# Designing an antibody for a small, charged helical face

How does an antibody grip a surface with few deep greasy pockets? The target is a Cro/Cl family transcriptional regulator from Pseudomonadota, of a family that typically binds DNA through a helix-turn-helix fold. The site is mostly helical: acidic and basic side chains sit among small serines and an alanine, with a few greasy or aromatic residues between them. A binder must match charges, fit closely over small residues and use the few greasy patches.

Structures and outcomes here are both computed, by predicting each complex and scoring its interface; nothing is measured, and whether any design really binds is unknown.

Target sequence: MSNVNQVIDKAVSIVGSKSALANKLNITKQAVHNWYLASKVPAERCLEIEELTNGAVTCEQLRPDLNWSILRSTSDA

Starting antibody, heavy and light variable domains: VH: QVQLVESGPGRVKPSQTLSLTCTVSGDSISSTGYYWNWIRQPAGKELEWIGRIASADVTKYNPSLKSRVTISVDRSKNEFSLTLNSVTAADTAVYFCGRSTFDTSILYWGQGTLVTVSS VL: AIQMTQSPSTLSASVGDRVTITCRASQDVGDDFAWYQQKPGKAPKLLIYDVTNLQSGVPTRFSGSGSGTEFTLTISSLQPDDFASYYCQQEYGGTTFGRGTKVEIK

The predicted pose of the binder on its target:
């Protein structure tokens, strides 16, 4: 069944509502609703959602089919 | 048809813990996109939201009650529960459970159960 | 926390009157806003969700309007069945009910 929908649910409930998440991402709440229908979050939204949830929802959870490891590399400057 | 039914003791002694259960039928408590709410109303007074839980176990509580309140889910029984600690006469009210969507209000309400806090 | 200021607290009106009830949110709540009717001894009944959308089975004399921080419930022609208490609610980032408006029919 849809583990991604449970991950989306966690993100929405942390932020407060579909409308609250949509506003913070500057998208429509219909777009958020469409993620539930498709059981898929666009890759370009995953970083913003991870930031908005303070890491409680991760890119790996939202899109486990993608490689996020380059974002996790520590680049000491 | 989604139905919610509150159950629990009608009377609780001061300083003890109030525990209520909401039994959900007609849909799964694990369905995404919903909040499972507790609301109360003292006789002749305003509605007071107590708190909510989502299917991902994310909770939010009314700040005025936060230190005393726990809401939890029992997925095997399709129920969610309210625990309110250290009750006083001020906690006497009709207690409702309700389901809301994340972007709409509470459409499905239980019938309410009166809880009286008395010696 | 979002605070909801609902006015008036009590309203007396005659059958046929246009009745207006307002709620003001302490911050922008988007369209996560609803109105409820409650009669004594009953659970609240959802009237309007998402600011303007009439719930199924609610008479068309009820309407909602507003945006941002100010929201209005209007009853275009008050009927005897409309004698009740009315509550606003926001769901943006949390849940807060207004303190209610009791509508009394003269």
């Amino acid at each position: 069944m849809s583990n991604v929908n449970q991950v989306i649910d966690k993100a929405v409930s942390i932020v407060g509502s579909k409308s609250a998440l949509a506003n913070k991402l500057n998208i429509t709440k219909q777009a958020v609703h469409n993620w539930y229908l498709a059981s898929k979050v666009p890759a370009e939204r995953c970083l913003e959602i991870e930031e908005l949830t303070n890491g409680a929802v991760t890119c790996e959870q939202l899109r486990p089919d993608l490689n996020w490891s380059i974002l996790r590399s520590t680049s000491d400057a | 048809q989604v139905q919610l039914v509150e159950s629990g003791p009608g009377r609780v002694k001061p300083s003890q813990t109030l525990s209520l259960t909401c039994t959900v039928s007609g849909d799964s408590i694990s369905s995404t996109g919903y909040y499972w709410n507790w609301i109360r109303q003292p006789a002749g007074k305003e509605l007071e939201w107590i708190g909510r839980i989502a299917s991902a176990d994310v909770t939010k509580y009314n700040p005025s009650l936060k230190s005393r309140v726990t809401i939890s889910v029992d997925r095997s029984k399709n129920e969610f529960s309210l625990t309110l600690n250290s009750v006083t006469a001020a906690d006497t009210a009709v207690y409702f459970c309700g389901r809301s969507t994340f972007d709409t209000s509470i459409l499905y309400w239980g019938q309410g159960t009166l809880v009286t806090v008395s010696s | 926390a979002i605070q909801m200021t609902q006015s008036p607290s009590t309203l007396s009106a005659s059958v046929g009157d246009r009745v207006t009830i307002t709620c003001r949110a302490s911050q922008d709540v988007g369209d996560d806003f609803a109105w409820y009717q409650q009669k004594p001894g009953k659970a609240p009944k959802l009237l309007i969700y998402d600011v303007t959308n009439l719930q199924s089975g609610v008479p068309t004399r009820f309407s909602g309007s507003g945006s941002g921080t100010e929201f209005t419930l209007t009853i275009s022609s008050l009927q005897p069945d409309d004698f009740a208490s009315y509550y606003c609610q926001q769901e943006y980032g949390g849940t807060t009910f207004g303190r209610g408006t009791k509508v009394e029919i003269k």

Residues are numbered sequentially along each chain. On the target, D9 is the key acid, K10, K18 and K29 are the bases, and S13, S17, S19 and A20 are the small residues. Each mutant below is compared with the incumbent, the best design so far.

## Heavy-chain F102S

What happens when the CDR-H3 phenylalanine becomes a small, polar serine? Predicted affinity is about unchanged, so the starting design stays the incumbent. F102 packs on target D9, V12 and S13, while S102 only brushes V12, G16, S17 and K18. Light-chain Y92 gains a hydrogen bond to target N23, which may offset the lost packing.

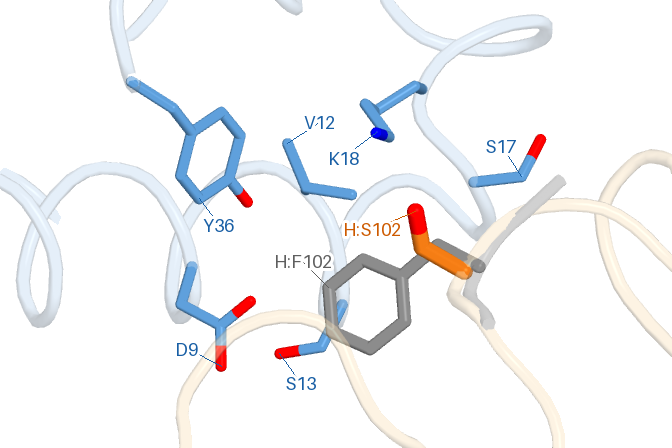
Heavy-chain F102S near target D9, V12, S13, S17, K18 and Y36, with the old side chain gray, the new one orange and target residues blue. In every panel, a dashed line is a polar contact in that particular model; the text counts only contacts that most of the models share.

## Heavy-chain T101D + light-chain Q55E

What do two new acids do, one in CDR-H3 and one in CDR-L2? Together they are predicted to improve binding, and this mutant becomes the incumbent. Neither position holds a steady target contact before or after, so the contacts don't explain the gain, and the two edits can't be separated.

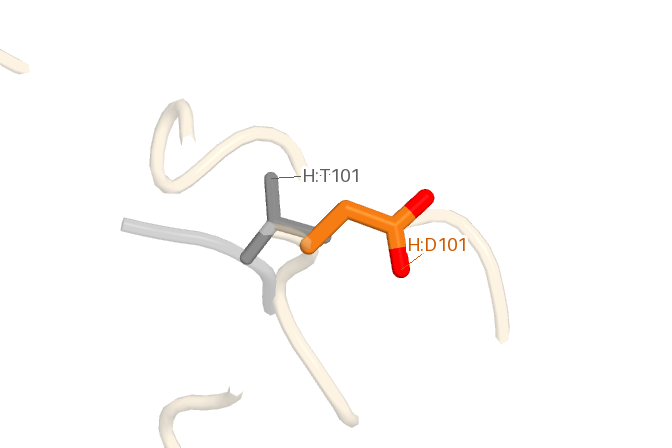
Heavy-chain T101D, with no target residue close enough to be drawn.

## Heavy-chain G33T + Y35D + F102I

Can two CDR-H1 edits and one in CDR-H3 be combined? The mutant is expected to hurt binding badly, and the incumbent stays. There, the backbone of G33 hydrogen-bonds to target D9, Y35 packs on S13, and F102 now packs on K18 and H33. In the mutant, none of the three is placed reliably. Y35D sets an acid close to acidic D9, so repulsion may contribute.

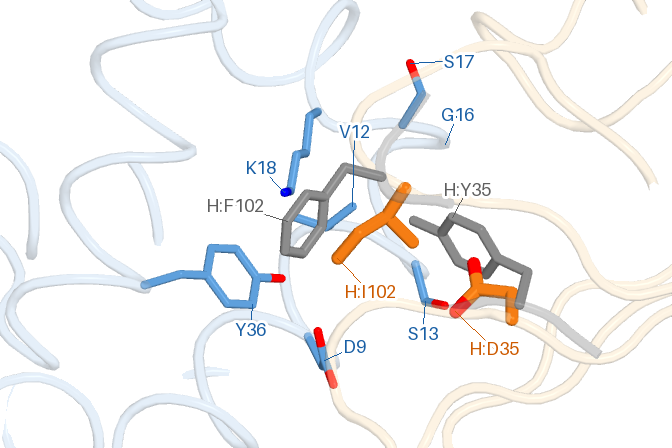
Heavy-chain F102I and Y35D near target D9, V12, S13, G16, S17, K18 and Y36.

## Heavy-chain K60I + F102S

Does F102S behave differently alongside a greasy residue at CDR-H2 position 60? This pair is predicted to impair binding, so it is not carried forward. K60 has no steady contact in the incumbent, and I60 makes only faint ones with target S13 and G16. S102 still packs on K18 but loses H33, as its small size would suggest. Since F102S alone is nearly neutral on the starting design, the blame can't be assigned.

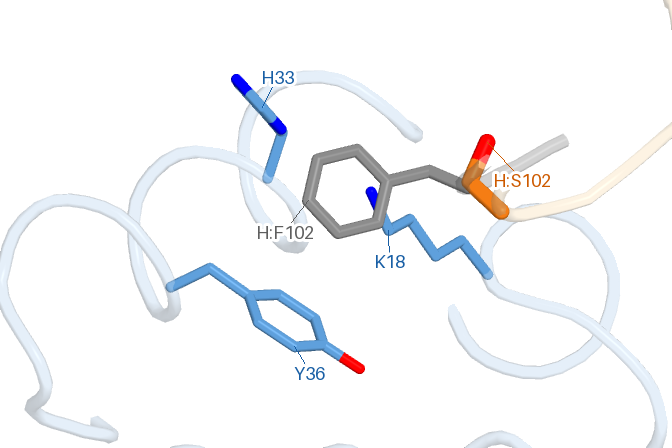
Heavy-chain F102S near target K18, H33 and Y36.

## Heavy-chain T32N + G33D + T104I

What if CDR-H1 becomes more polar and acidic while CDR-H3 gains a greasy residue? The predicted effect is strongly negative, and the incumbent holds. Its T32 packs on target N5, Q6 and D9, and the G33 backbone bonds to D9; T104 has no steady contact. The mutant's placement is too uncertain to read new contacts. G33D puts a negative charge near D9, a plausible source of repulsion.

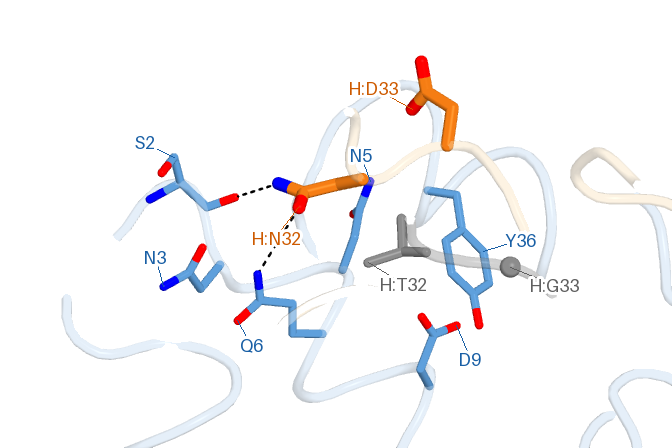
Heavy-chain T32N and G33D near target S2, N3, N5, Q6, D9 and Y36.

## Heavy-chain T32S + Y35G + light-chain Y92F

How does the interface respond when three side chains are trimmed, two in CDR-H1 and one in CDR-L3? The trio is expected to reduce affinity, and the incumbent remains. T32 packs on target N5, Q6 and D9, Y35 on S13, and light-chain Y92 on A20; the model is unsure where their replacements sit. Y35G removes a whole aromatic side chain, so lost packing is a reasonable suspect, though not an isolated one.

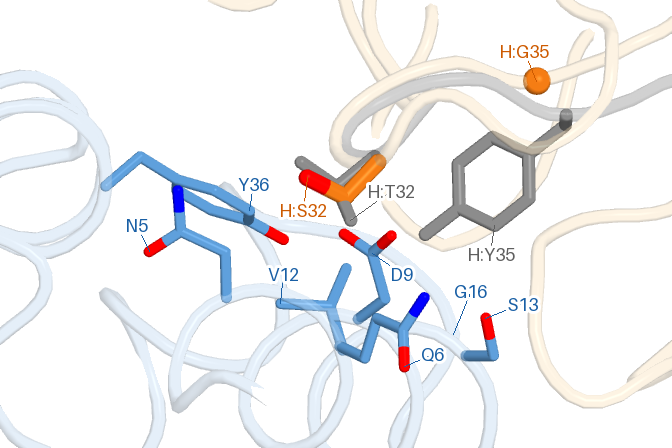
Heavy-chain T32S and Y35G near target N5, Q6, D9, V12, S13, G16 and Y36.

## Heavy-chain A54H + V58W + light-chain Y92H

Do larger aromatic residues in CDR-H2, with a histidine in CDR-L3, change the balance? Predicted affinity barely moves, so the incumbent is kept. H54 gains packing and a hydrogen bond with target D9, and W58 packs on D9, K10 and S13, giving up I14. Meanwhile S55 loses its hydrogen bond to D9, A56 its packing on K10, and light-chain position 92 its packing on A20. The gains and losses may simply cancel.

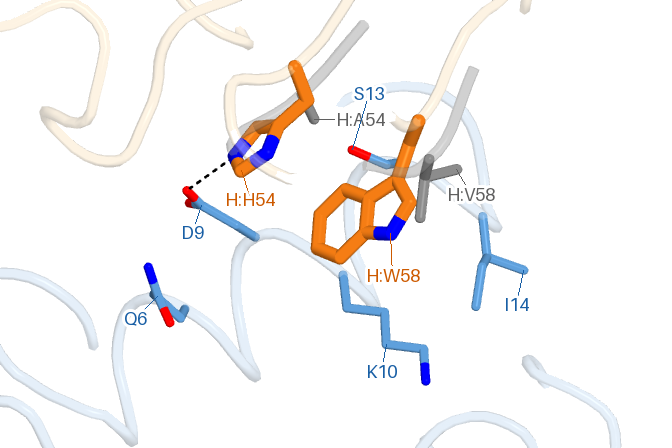
Heavy-chain V58W and A54H near target Q6, D9, K10, S13 and I14.

## Heavy-chain R52Y + S55Y + light-chain D32I

Can two tyrosines in CDR-H2 and an isoleucine in CDR-L1 replace polar residues? This mutant is predicted to bind far less well, and the incumbent stands. There, the R52 side chain hydrogen-bonds to the backbone of target G16, S55 to D9, and light-chain D32 to S19. No replacement is confidently positioned. An isoleucine side chain cannot hydrogen-bond, so D32I probably forfeits the S19 contact.

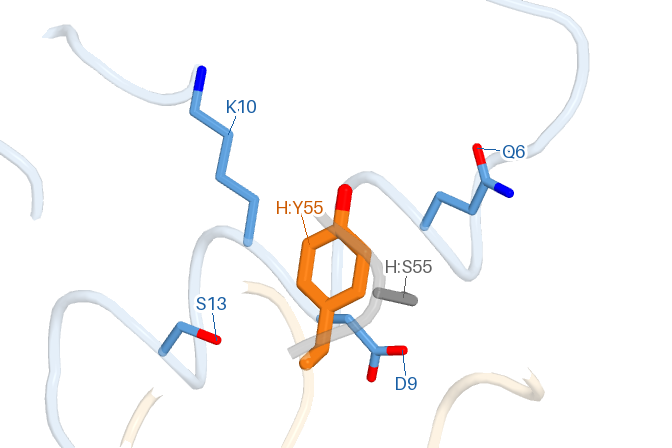
Heavy-chain S55Y near target Q6, D9, K10 and S13.

## Heavy-chain T32I + Y35R + A56S

What follows from a greasier residue and a basic one in CDR-H1, plus a serine in CDR-H2? Predicted affinity increases, and this mutant is the new incumbent. I32 keeps the packing on target N5, Q6 and D9, and S56 keeps that on K10. R35 trades packing on S13 for a salt bridge with D9, a natural match of opposite charges that may drive the gain. K60 also picks up a hydrogen bond to the backbone of I14, while S55 loses its bond to D9. The three edits remain untested singly.

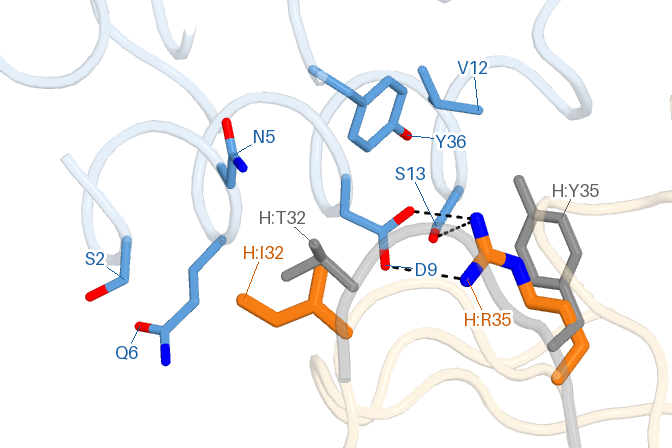
Heavy-chain T32I and Y35R near target S2, N5, Q6, D9, V12, S13 and Y36.

## Heavy-chain S56R + F102L

Is there room for a long basic side chain at position 56, with leucine at 102? The pair is expected to hurt binding severely, so the incumbent is unchanged. Its S56 packs on target K10 and its F102 on K18 and Y36; the mutant yields no trustworthy placement for either. Arginine is much bulkier than serine and may not fit the same space.

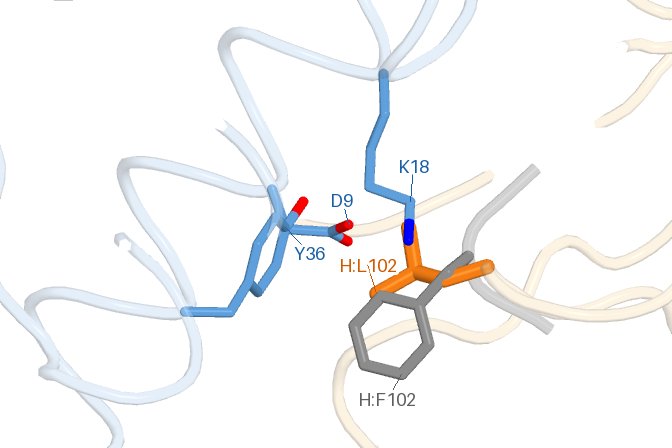
Heavy-chain F102L near target D9, K18 and Y36.

## Heavy-chain A54S + light-chain V51I + G93E

What do three edits do when spread over CDR-H2, CDR-L2 and CDR-L3? They are predicted to improve binding, and the mutant takes over as the incumbent. Yet position 54 grazes target S13 before and after, position 51 has no steady contact either way, and E93 gives up only a faint touch on G16. The contacts don't account for the gain, nor show which edit matters.

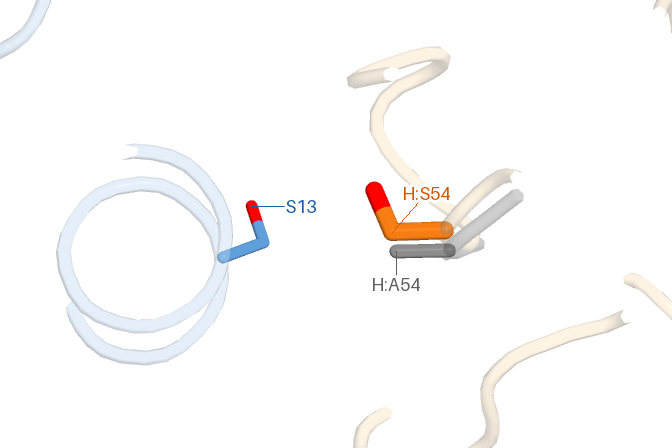
Heavy-chain A54S near target S13.

## Heavy-chain R52Y + K60L

Can CDR-H2 exchange its two basic residues for an aromatic and a greasy one? The predicted effect is negative, and large; the incumbent stays. R52 and K60 use their side chains to hydrogen-bond to the backbone of target G16 and I14, respectively. Y52 merely skims S13 and G16, and L60 has no steady contact. Leucine's side chain cannot hydrogen-bond, which fits the loss at position 60.

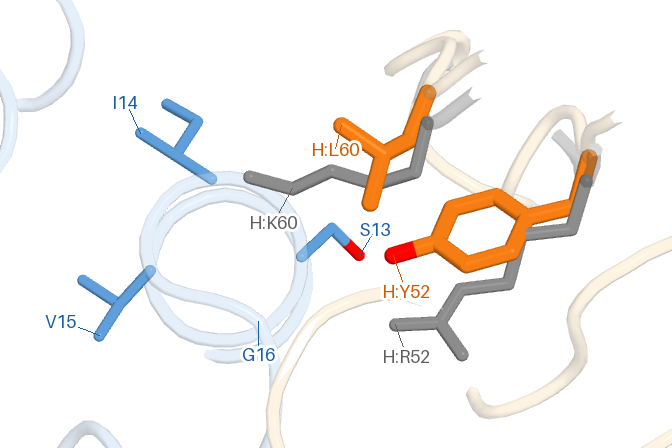
Heavy-chain K60L and R52Y near target S13, I14, V15 and G16.

## Heavy-chain R35L + D103H + light-chain D32R

How much depends on charge at these three positions in CDR-H1, CDR-H3 and CDR-L1? The mutant is predicted to impair binding greatly, and it is set aside. In the incumbent, R35 pairs with target D9, D103 with K18, and light-chain D32 with K29, all as salt bridges; D32 also hydrogen-bonds to S19. The new residues have no dependable placement. D32R would bring a positive charge towards K29, so repulsion is likely to play a part.

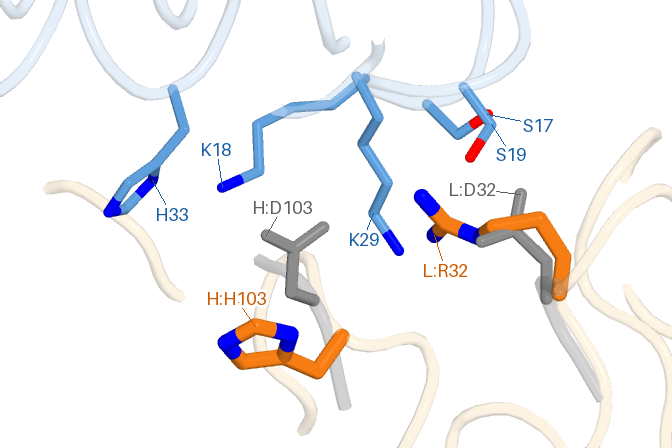
Heavy-chain D103H and light-chain D32R, laid onto the earlier design's pose, near target S17, K18, S19, K29 and H33.

## Heavy-chain R52Q + light-chain Y92D

Will a shorter, neutral residue serve at 52, and an acid at light-chain 92? Affinity is expected to fall sharply, and the incumbent is retained. Its R52 hydrogen-bonds to the backbone of target G16; its light-chain Y92 packs on S19 and A20, with hydrogen bonds to N23 and, through its own backbone, to S17. The mutant's contacts cannot be read with confidence. Glutamine lacks arginine's length and charge, which may weaken the hold at 52.

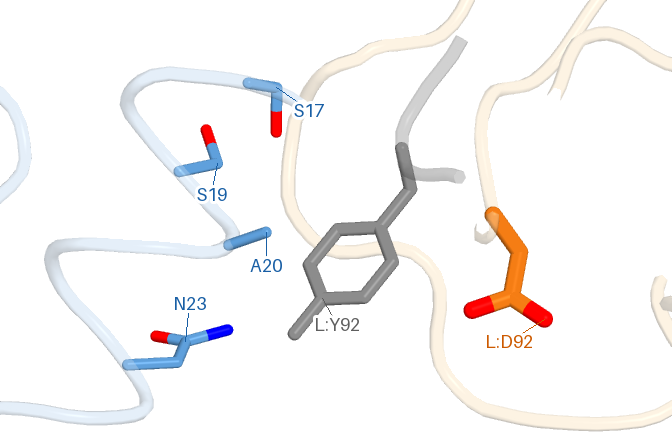
Light-chain Y92D, laid onto the earlier design's pose, near target S17, S19, A20 and N23.

## Heavy-chain S54G + V58P

What does CDR-H2 make of a glycine and a proline? Binding is predicted to suffer heavily, so neither edit is kept. S54 only grazes target S13 in the incumbent, but V58 packs on S13 and I14. The mutant's loop has no reliable position. Proline's rigid ring restricts the backbone, and may disturb the loop's shape.

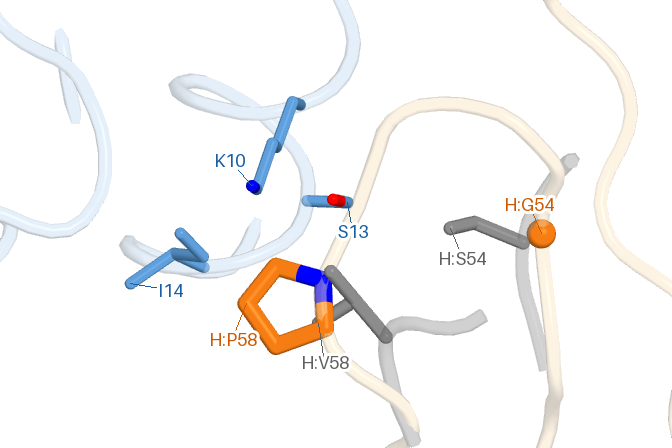
Heavy-chain V58P and S54G, laid onto the earlier design's pose, near target K10, S13 and I14.

## Heavy-chain I106R

Does a basic residue in place of a greasy one matter late in CDR-H3? This single edit is expected to enhance affinity, and the mutant becomes the incumbent. Position 106 has no steady target contact before or after. I32 even loses its packing on target N5, and light-chain Y92 its hydrogen bond to N23. The gain belongs to I106R, but the contacts don't reveal its cause.

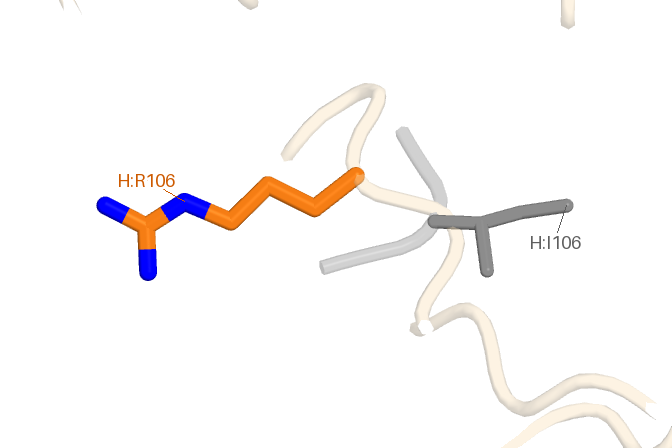
Heavy-chain I106R, with no target residue close enough to be drawn.

## Heavy-chain G33D + S56D

Can CDR-H1 and CDR-H2 each take an acid here? The mutant is predicted to lose much of its affinity, and the incumbent survives. There, the G33 backbone hydrogen-bonds to target D9 and S56 packs on K10; neither aspartate is placed with confidence. As with the earlier G33D mutant, an acid close to D9 may repel it.

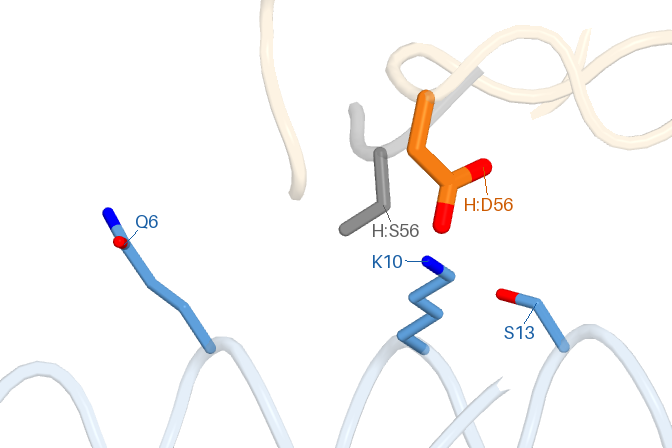
Heavy-chain S56D near target Q6, K10 and S13.

## The overall best design

The best design is the I106R mutant, with predicted affinity far above the starting design's. It carries heavy-chain T32I, Y35R, A54S, A56S, T101D and I106R, plus light-chain V51I, Q55E and G93E. Its interface is modelled with confidence.

Final antibody, heavy and light variable domains: VH: QVQLVESGPGRVKPSQTLSLTCTVSGDSISSIGYRWNWIRQPAGKELEWIGRISSSDVTKYNPSLKSRVTISVDRSKNEFSLTLNSVTAADTAVYFCGRSDFDTSRLYWGQGTLVTVSS VL: AIQMTQSPSTLSASVGDRVTITCRASQDVGDDFAWYQQKPGKAPKLLIYDITNLESGVPTRFSGSGSGTEFTLTISSLQPDDFASYYCQQEYEGTTFGRGTKVEIK

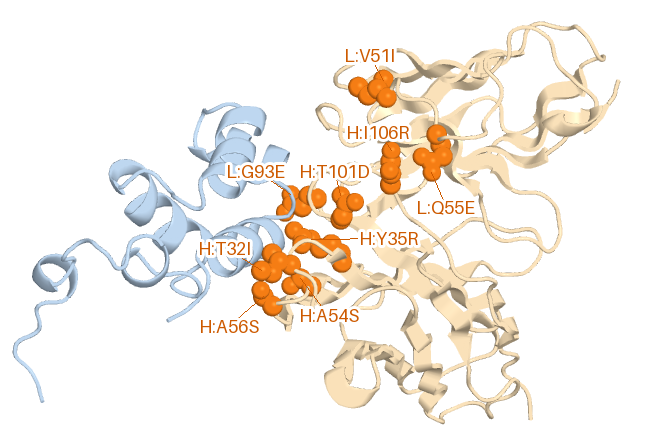
The whole final complex, with the target pale blue, the binder pale orange and the side chains that differ from the start as orange spheres.

## What this target wants from a binder

The predictions favor matching charge to charge. Target D9 suits a basic residue at heavy-chain 35, next to a glycine at 33 whose backbone can reach the same acid. Every mutant with a side chain added at 33 fares far worse, though always alongside other edits. Target K18 and K29 suit acids: heavy-chain D103, and light-chain D31 and D32. Avoid acids near D9 and bases near K29.

In CDR-H2, the predictions favor keeping R52 and K60, whose side chains bond to the target's backbone at G16 and I14. Position 56 favors a small residue over K10, and position 58 a greasy one over S13 and I14; tryptophan there is roughly neutral in company, while proline appears in a mutant that does much worse. At 32, a greasy isoleucine over Q6 and D9 sits in a winning combination, while serine and asparagine sit in losing ones.

Aromatics at heavy-chain 102 and light-chain 92 supply packing on K18, H33 and Y36, and on S19 and A20. Their importance is less certain: F102S alone is about neutral at the start, and Y92H is tolerated in one combination. Finally, some helpful edits, I106R most clearly, touch nothing on the target, so a list of contacts is not a full account of predicted affinity.